How does a small protein hold on to a surface that is partly oily and partly polar? This site, on an O-methyltransferase domain-containing protein from Actinomycetes, sets helices rich in hydrophobic side chains beside loops offering charges and backbone hydrogen bonds. Everything said here about structure and binding comes from computation, not measurement.

The target: MTTQAPRPHLPIGELLWAPVVHGVQLVPGGGDGTLIAAILCANPGTRGILFDTAEGLAQAPARLDEAGVADRCALSTGDFFRGVATGADYYLLKSVVHDWDDERAGVVLSHIRAAIPDRGRLLIIEPVLAEITTADGSPGLYLSDLNMLVNVGGRERTLEEFRHLCADSGFTLTRTVPLPPSTGFSIIEARPS

The starting binder, with two helices: SKREMRRLERKEKRVMQIQRYIRRDYRRTPKSDRELRAEYRSLLKFAKYVLRLVRKRMREVAQ

Modelled complex:
């Protein structure tokens, strides 16, 4: 068995159907639109909105051009603690919520709650504690778990903690889709309550 | 803070749980599979390092 885990496979495009996708992505050191580009590539009939600070979006135009999706993705500059863009059916937070305590994460979710239509869906793409460590017991899974834990300031949450956070912010958790075990990530889907 | 300490305690418990699983899987790995056994030994060393980092931070927060 090799020590190298497979690259993460993120089947988010398979979970989306043809409406406009609104993505808010905060990636330390990256901010480049990798997730929204993958979604738009997998779903040719959709449009996107990438929302971030100006610094977070610095590399996004080049990345979206490289992926061939720039004409289907609007860039929107802002501060998600003050508000988020409207006009999407799906609102995606990848690796955002774990940076914040419950109070500040709740502020972000409350702004999304205000922007999201009744038929919309919130997708939180995060590591979820407790669902990962025993699935297949491989060296890659253990390494992935330990890499998440080496950042001692990180705020990874259990599924019940996500459910509570969502409920407090006006969302009902509807399902969880585990991503390949080597990633440690799950998609947590919620609807407006 | 108390909230930060509780989060660190959860991380500590999680690292210790992972160590138990690695040790279990190591015991189940045939001695002839030297590469896989070496991988588990490396992971245990990494887990020990992560545990030291978590405990160091816990001591700092407790001050």
């Amino acid at each position: 068995m090799t020590t190298q885990a497979p690259r993460p496979h993120l089947p988010i495009g398979e979970l989306l159907w043809a409406p406009v996708v609104h993505g808010v992505q905060l990636v330390p050191g990256g901010g480049d639109g990798t997730l929204i580009a993958a979604i738009l590539c997998a779903n040719p009939g959709t449009r996107g909105i990438l929302f971030d600070t100006a610094e977070g979006l610095a590399q996004a135009p080049a990345r979206l051009d490289e992926a061939g999706v720039a004409d289907r993705c609007a860039l929107s500059t802002g501060d998600f603690f003050r508000g988020v863009a409207t006009g999407a059916d799906y609102y995606l937070l990848k690796s955002v919520v774990h940076d914040w305590d419950d109070e500040r994460a709740g502020v972000v979710l409350s702004h999304i709650r205000a922007a999201i239509p009744d038929r919309g869906r919130l997708l939180i793409i995060e590591p979820v504690l407790a669902e990962i460590t025993t699935a297949d017991g491989s060296p890659g899974l253990y390494l992935s778990d330990l890499n998440m834990l080496v950042n001692v300031g990180g705020r990874e949450r259990t599924l019940e903690e996500f459910r509570h956070l969502c409920a407090d912010s006006g969302f009902t958790l509807t399902r969880t889709v585990p991503l390949p075990p080597s990633t440690g990530f799950s998609i947590i889907e919620a609807r407006p309550s | 803070s108390k909230r930060e300490m509780r989060r660190l305690e959860r991380k500590e418990k999680r690292v210790m749980q992972i160590q138990r699983y690695i040790r279990r899987d190591y015991r189940r790995t045939p001695k002839s599979d030297r590469e896989l056994r070496a991988e588990y030994r490396s992971l245990l060393k990494f887990a020990k390092y992560v545990l030291r980092l978590v405990r160091k931070r816990m001591r700092e927060v407790a001050q």

Residues numbered up to 63 are the binder's, and higher numbers are the target's. Each trial mutates the baseline, the best design so far.

## Trial 1: Two tyrosines and an amide

What do R7N, K11Y and F46Y do? Together they come out ahead in the prediction and become the baseline. Asn7 keeps a hydrogen bond to the backbone of target Gly154 and removes a positive charge beside Arg155, plausibly easing repulsion. Tyr11 trades lysine's salt bridge with Glu156 for a hydrogen bond and adds packing against Leu129. Tyr46 keeps its leucine contacts while its hydroxyl reaches Asn147.

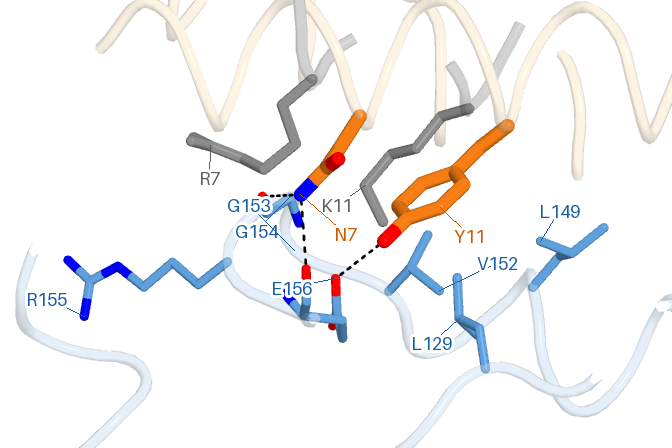
K11Y and R7N near target Leu129, Gly154 and Glu156, with old side chains gray, new ones orange and target residues blue. The close-ups each come from a single predicted structure, whose polar contacts are dashed; the text counts only contacts that most of the models share.

## Trial 2: Glycine, histidine, arginine

How do R14G, Q17H and L43R fare? Computed binding drops sharply, and no reliable pose emerges. Arg14 had rested on target Ile132, and Leu43 on Pro139 and Leu143, while Gln17 had no steady partner. Glycine can destabilize a helix, and arginine probably suits that oily patch poorly.

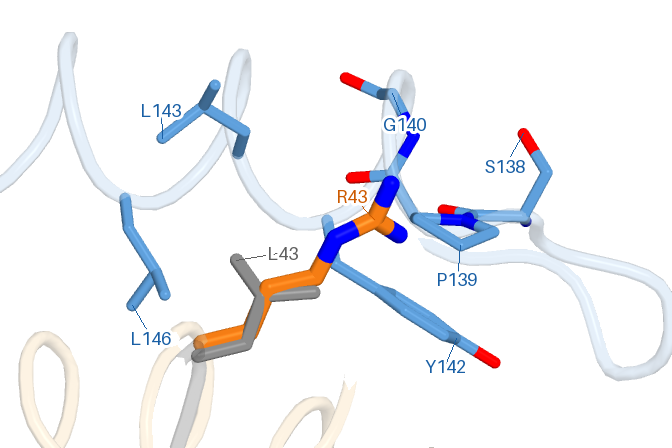
L43R near target Pro139 and Leu143, overlaid on the earlier pose.

## Trial 3: Smaller side chains

What about R14K, E39G and R57V? The calculation disfavors them. Lys14 still packs on target Ile132, but Gly39 loses Pro139, and Val57 only grazes Gly153, whose backbone arginine had hydrogen-bonded. Either loss could contribute.

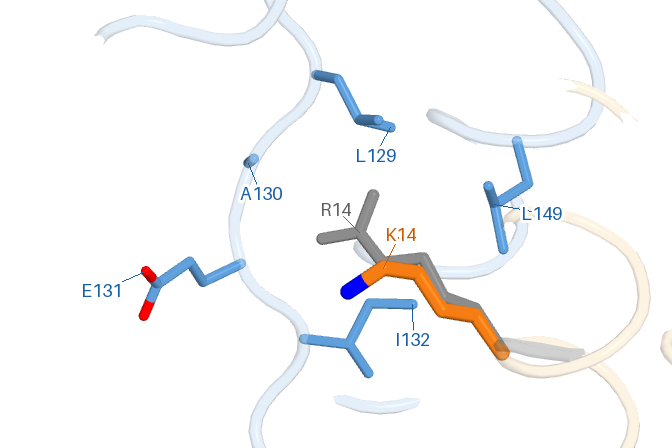
R14K near target Leu129 and Ile132.

## Trial 4: Conservative swaps

Do I18L, R24K and V50L matter? The variant is expected to be a much weaker binder and cannot be placed confidently. Ile18 had packed on target Tyr142 and Leu146, Val50 on Leu146, Leu149 and Val150, and Arg24 had bonded to Ala135's backbone. Leucine branches farther from the backbone, so shape may be the problem.

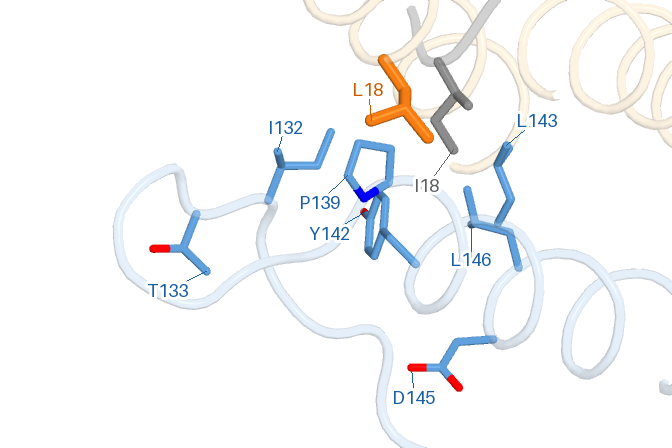
I18L near target Tyr142 and Leu146.

## Trial 5: Across both helices

Where do R3H, V15M and Y40D land? Far behind in the prediction, with no dependable pose. Arg3 had bonded to the backbone of target His98, Trp100 and Arg155, and Val15 had touched Leu149. Aspartate seems a poor substitute for Tyr40's ring against Pro139 and Tyr142, though it is not tested alone.

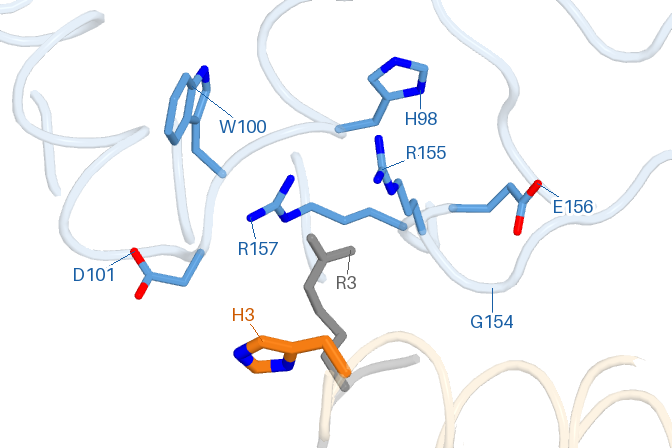
R3H near target His98, Trp100 and Arg155, overlaid on the earlier pose.

## Trial 6: Along the second helix

What follows from E39A, Y46K and L53F? Computed binding goes down. Ala39 nearly loses target Pro139, yet Lys46 retains tyrosine's partners and Phe53 packs more fully on Val150. The contacts offer no clear explanation, although a charge beside Leu143 and Leu146 may be costly.

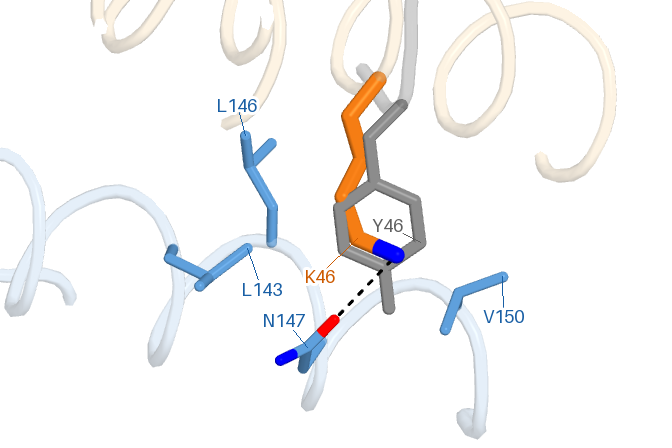
Y46K near target Leu143, Leu146 and Asn147.

## Trial 7: Three rings

How does the site respond to E4W, L8H and A47F? They are expected to hurt badly, and the pose is uncertain. Tryptophan cannot keep Glu4's salt bridge with target Arg155, and histidine replaces a leucine lying against Gly154. Phenylalanine may be too bulky where Ala47 met Leu146.

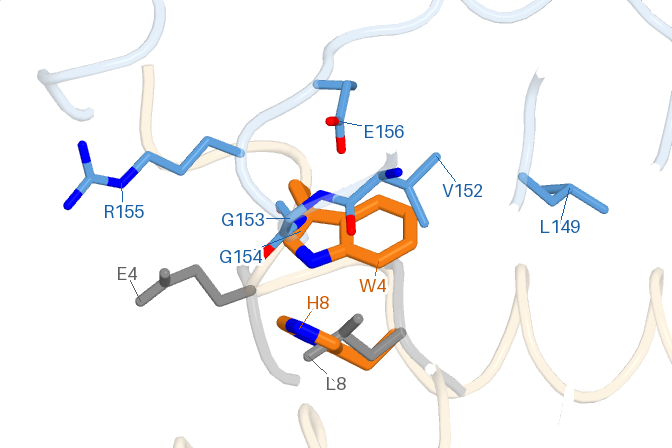
E4W and L8H near target Gly154 and Arg155, overlaid on the earlier pose.

## Trial 8: Aromatics and a glycine

What happens with R10Y, Q17W and L43G? The calculation strongly disfavors them and finds no convincing pose. Arg10 had only brushed target Thr158 and Glu161, and Gln17 had no stable contact. Stripping away Leu43's packing on Pro139 and Leu143 is therefore a natural suspect, though the new rings could also interfere.

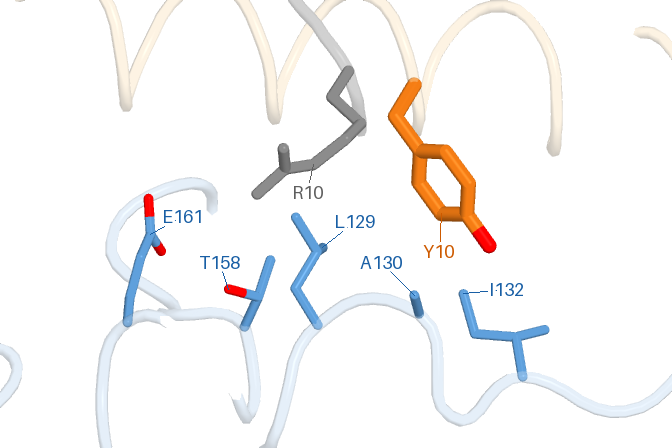
R10Y near target Thr158 and Glu161.

## Trial 9: Along the first helix

What comes of R3W, R14Y and I18V? This design is expected to be a stronger binder and becomes the baseline. Trp3 gives up arginine's backbone hydrogen bonds but packs on target Trp100, Asp101, Arg155 and Arg157. A neutral ring plausibly suits those arginines better than another positive charge. Tyr14 adds Leu149 to its Ile132 contact, while Val18 retains Tyr142 and Leu146. Binder Arg10 also regains a salt bridge with Glu161.

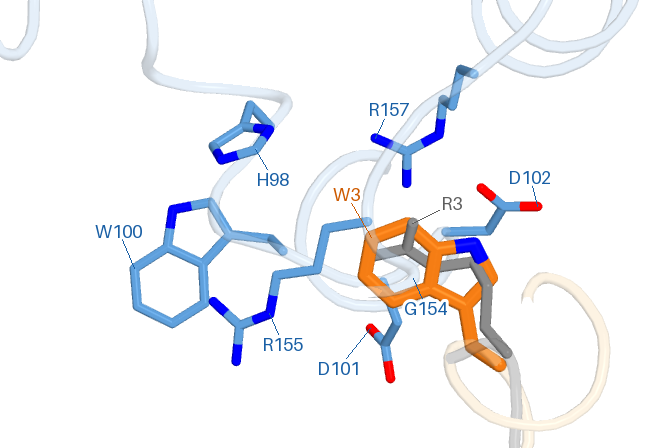
R3W near target Trp100, Arg155 and Arg157.

## Trial 10: Around Tyr142

Do V18A, Y21F and Y40L change the outlook? Computed binding falls steeply. Ala18 loses target Tyr142 and Leu146, Phe21 loses Ala135, and Leu40 leaves Tyr142 and scarcely reaches Pro139. Binder Asp25 also stops packing on Tyr142, suggesting that this ring is left poorly covered.

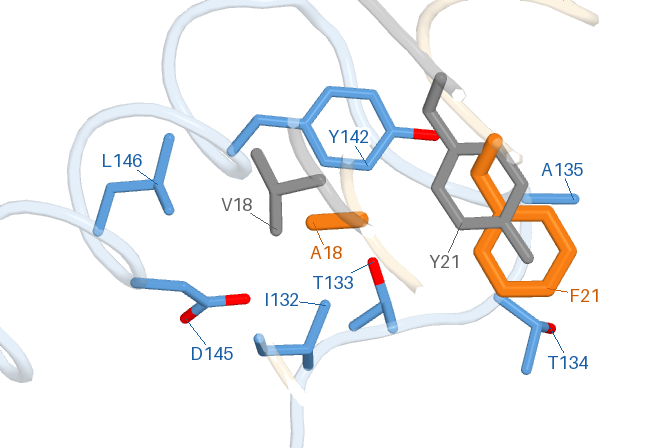
Y21F and V18A near target Thr134, Tyr142 and Leu146.

## Trial 11: Two charges and a ring

How about Y14K, V15E and I22F? They finish far behind in the prediction, without a trustworthy pose. Tyr14 and Val15 had both touched target Leu149, which offers no compensation for burying a charge. Phenylalanine may also crowd Tyr142, where Ile22 had packed.

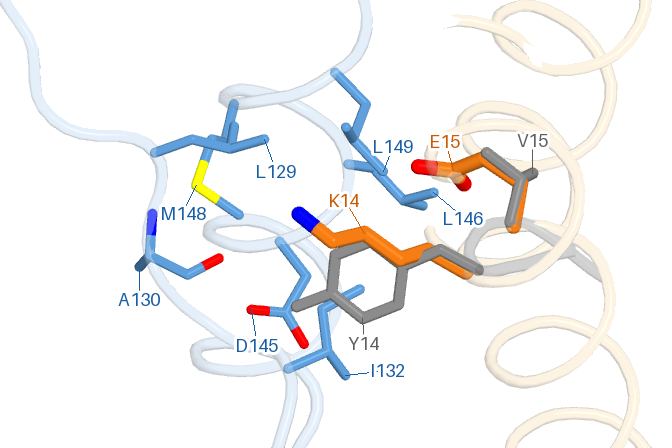
Y14K and V15E near target Ile132 and Leu149, overlaid on the earlier pose.

## Trial 12: Beside the target's leucines

What do I22L, L43F and Y46K bring? A much weaker binder is predicted, with its placement unresolved. Ile22 and Leu43 had both packed on target Tyr142, and their replacements may fit it less well. Lysine again replaces Tyr46 beside Leu143 and Leu146, and again its share of the loss is unknown.

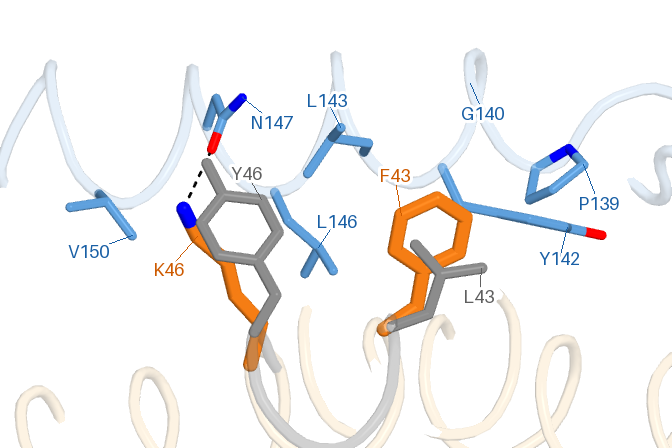
Y46K and L43F near target Tyr142, Leu143 and Leu146.

## Trial 13: Moving charges

What is the effect of R24Q, A47D and R57L? The calculation heavily disfavors them. Gln24 loses arginine's salt bridge with target Asp136, and Leu57 loses the hydrogen bond to Gly153's backbone. Asp47 still touches Leu146, but a carboxylate there probably pays for shedding water.

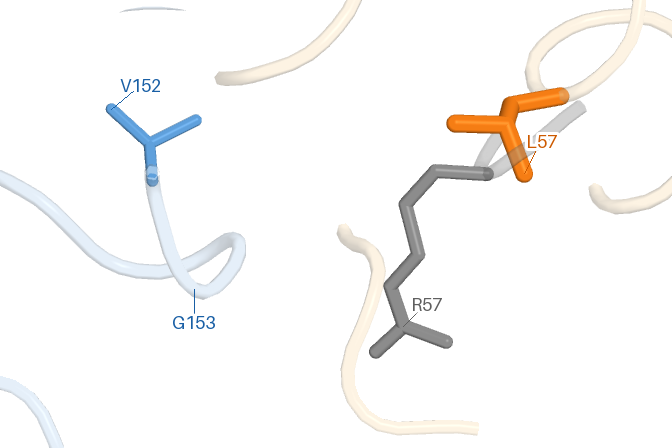
R57L near target Val152 and Gly153.

## Trial 14: Less bulk

How do Y21N, Y46L and L53V compare? They are expected to help, and they become the baseline. Asn21 gives up packing on target Thr134 and Ala135, but keeps Tyr142 and hydrogen-bonds to Thr133's backbone. Leu46 retains only Leu146, so tyrosine's bond to Asn147 appears dispensable. Val53 still meets Val150. Binder Gln17 and Val18 now reach Ile132, hinting at a slightly different seating.

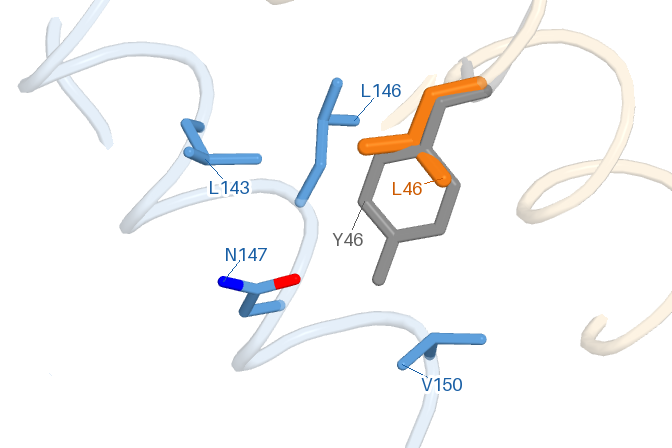
Y46L near target Leu146 and Asn147.

## Trial 15: Threonine, histidine, phenylalanine

Where do L8T, R10H and Y49F leave things? Computed binding goes far down. Thr8 loses target Gly153 and Gly154, and Phe49 largely loses Val150. His10 gains Leu129, Ile132 and a bond to Ala130's backbone, but these apparently cannot offset the losses, which include arginine's salt bridge with Glu161.

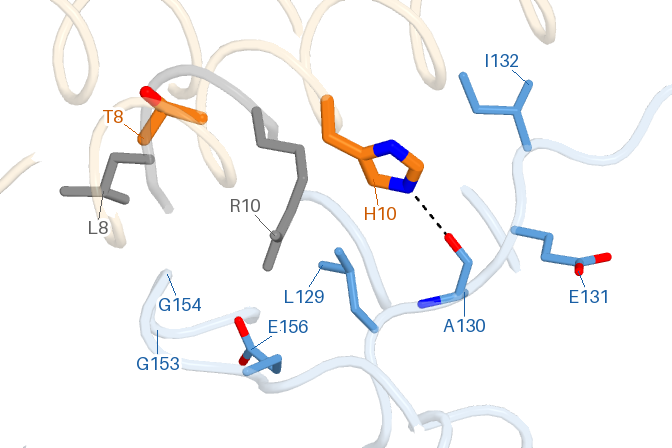
R10H and L8T near target Leu129, Ile132 and Gly154.

## What this target wants

The best design comes from trial 14. It carries R3W, R7N, K11Y, R14Y, I18V, Y21N, F46L and L53V, has a confidently modelled interface, and is predicted to bind far better than the start.

Its sequence: SKWEMRNLERYEKYVMQVQRNIRRDYRRTPKSDRELRAEYRSLLKLAKYVLRVVRKRMREVAQ

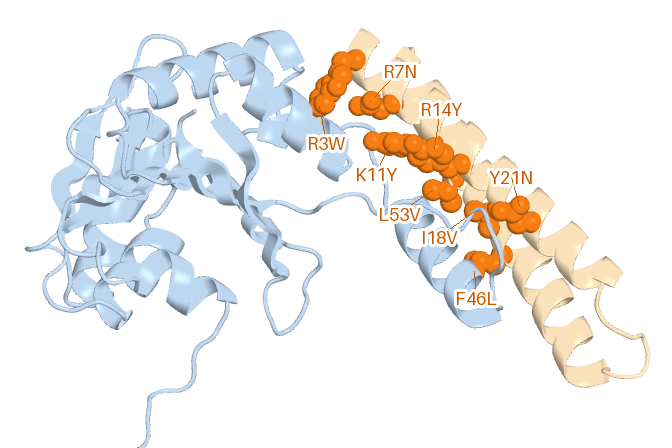
The final complex, with the target pale blue, the binder pale orange and side chains changed from the start as orange spheres.

Because mutations came in groups, individual preferences are inferences. The predictions favor closely fitted hydrophobic side chains over target Pro139, Tyr142, Leu146, Leu149 and Val150, supplied by binder Val15, Val18, Ile22, Tyr40, Leu43, Leu46, Ala47 and Val50. Position 18 seems to suit a beta-branched residue.

Toward the loops, they favor aromatics at binder positions 3, 11 and 14, Leu8 against target Gly153 and Gly154, and backbone hydrogen bonds from Asn7 and Asn21. They also favor keeping Glu4 and Arg10 opposite target Arg155 and Glu161, with Arg24 and Arg57 reaching loop backbone.

The predictions argue against charges on the oily face at binder positions 15, 40, 43, 46 and 47, glycine in the helices, and extra bulk at positions 22, 43, 47 and 50.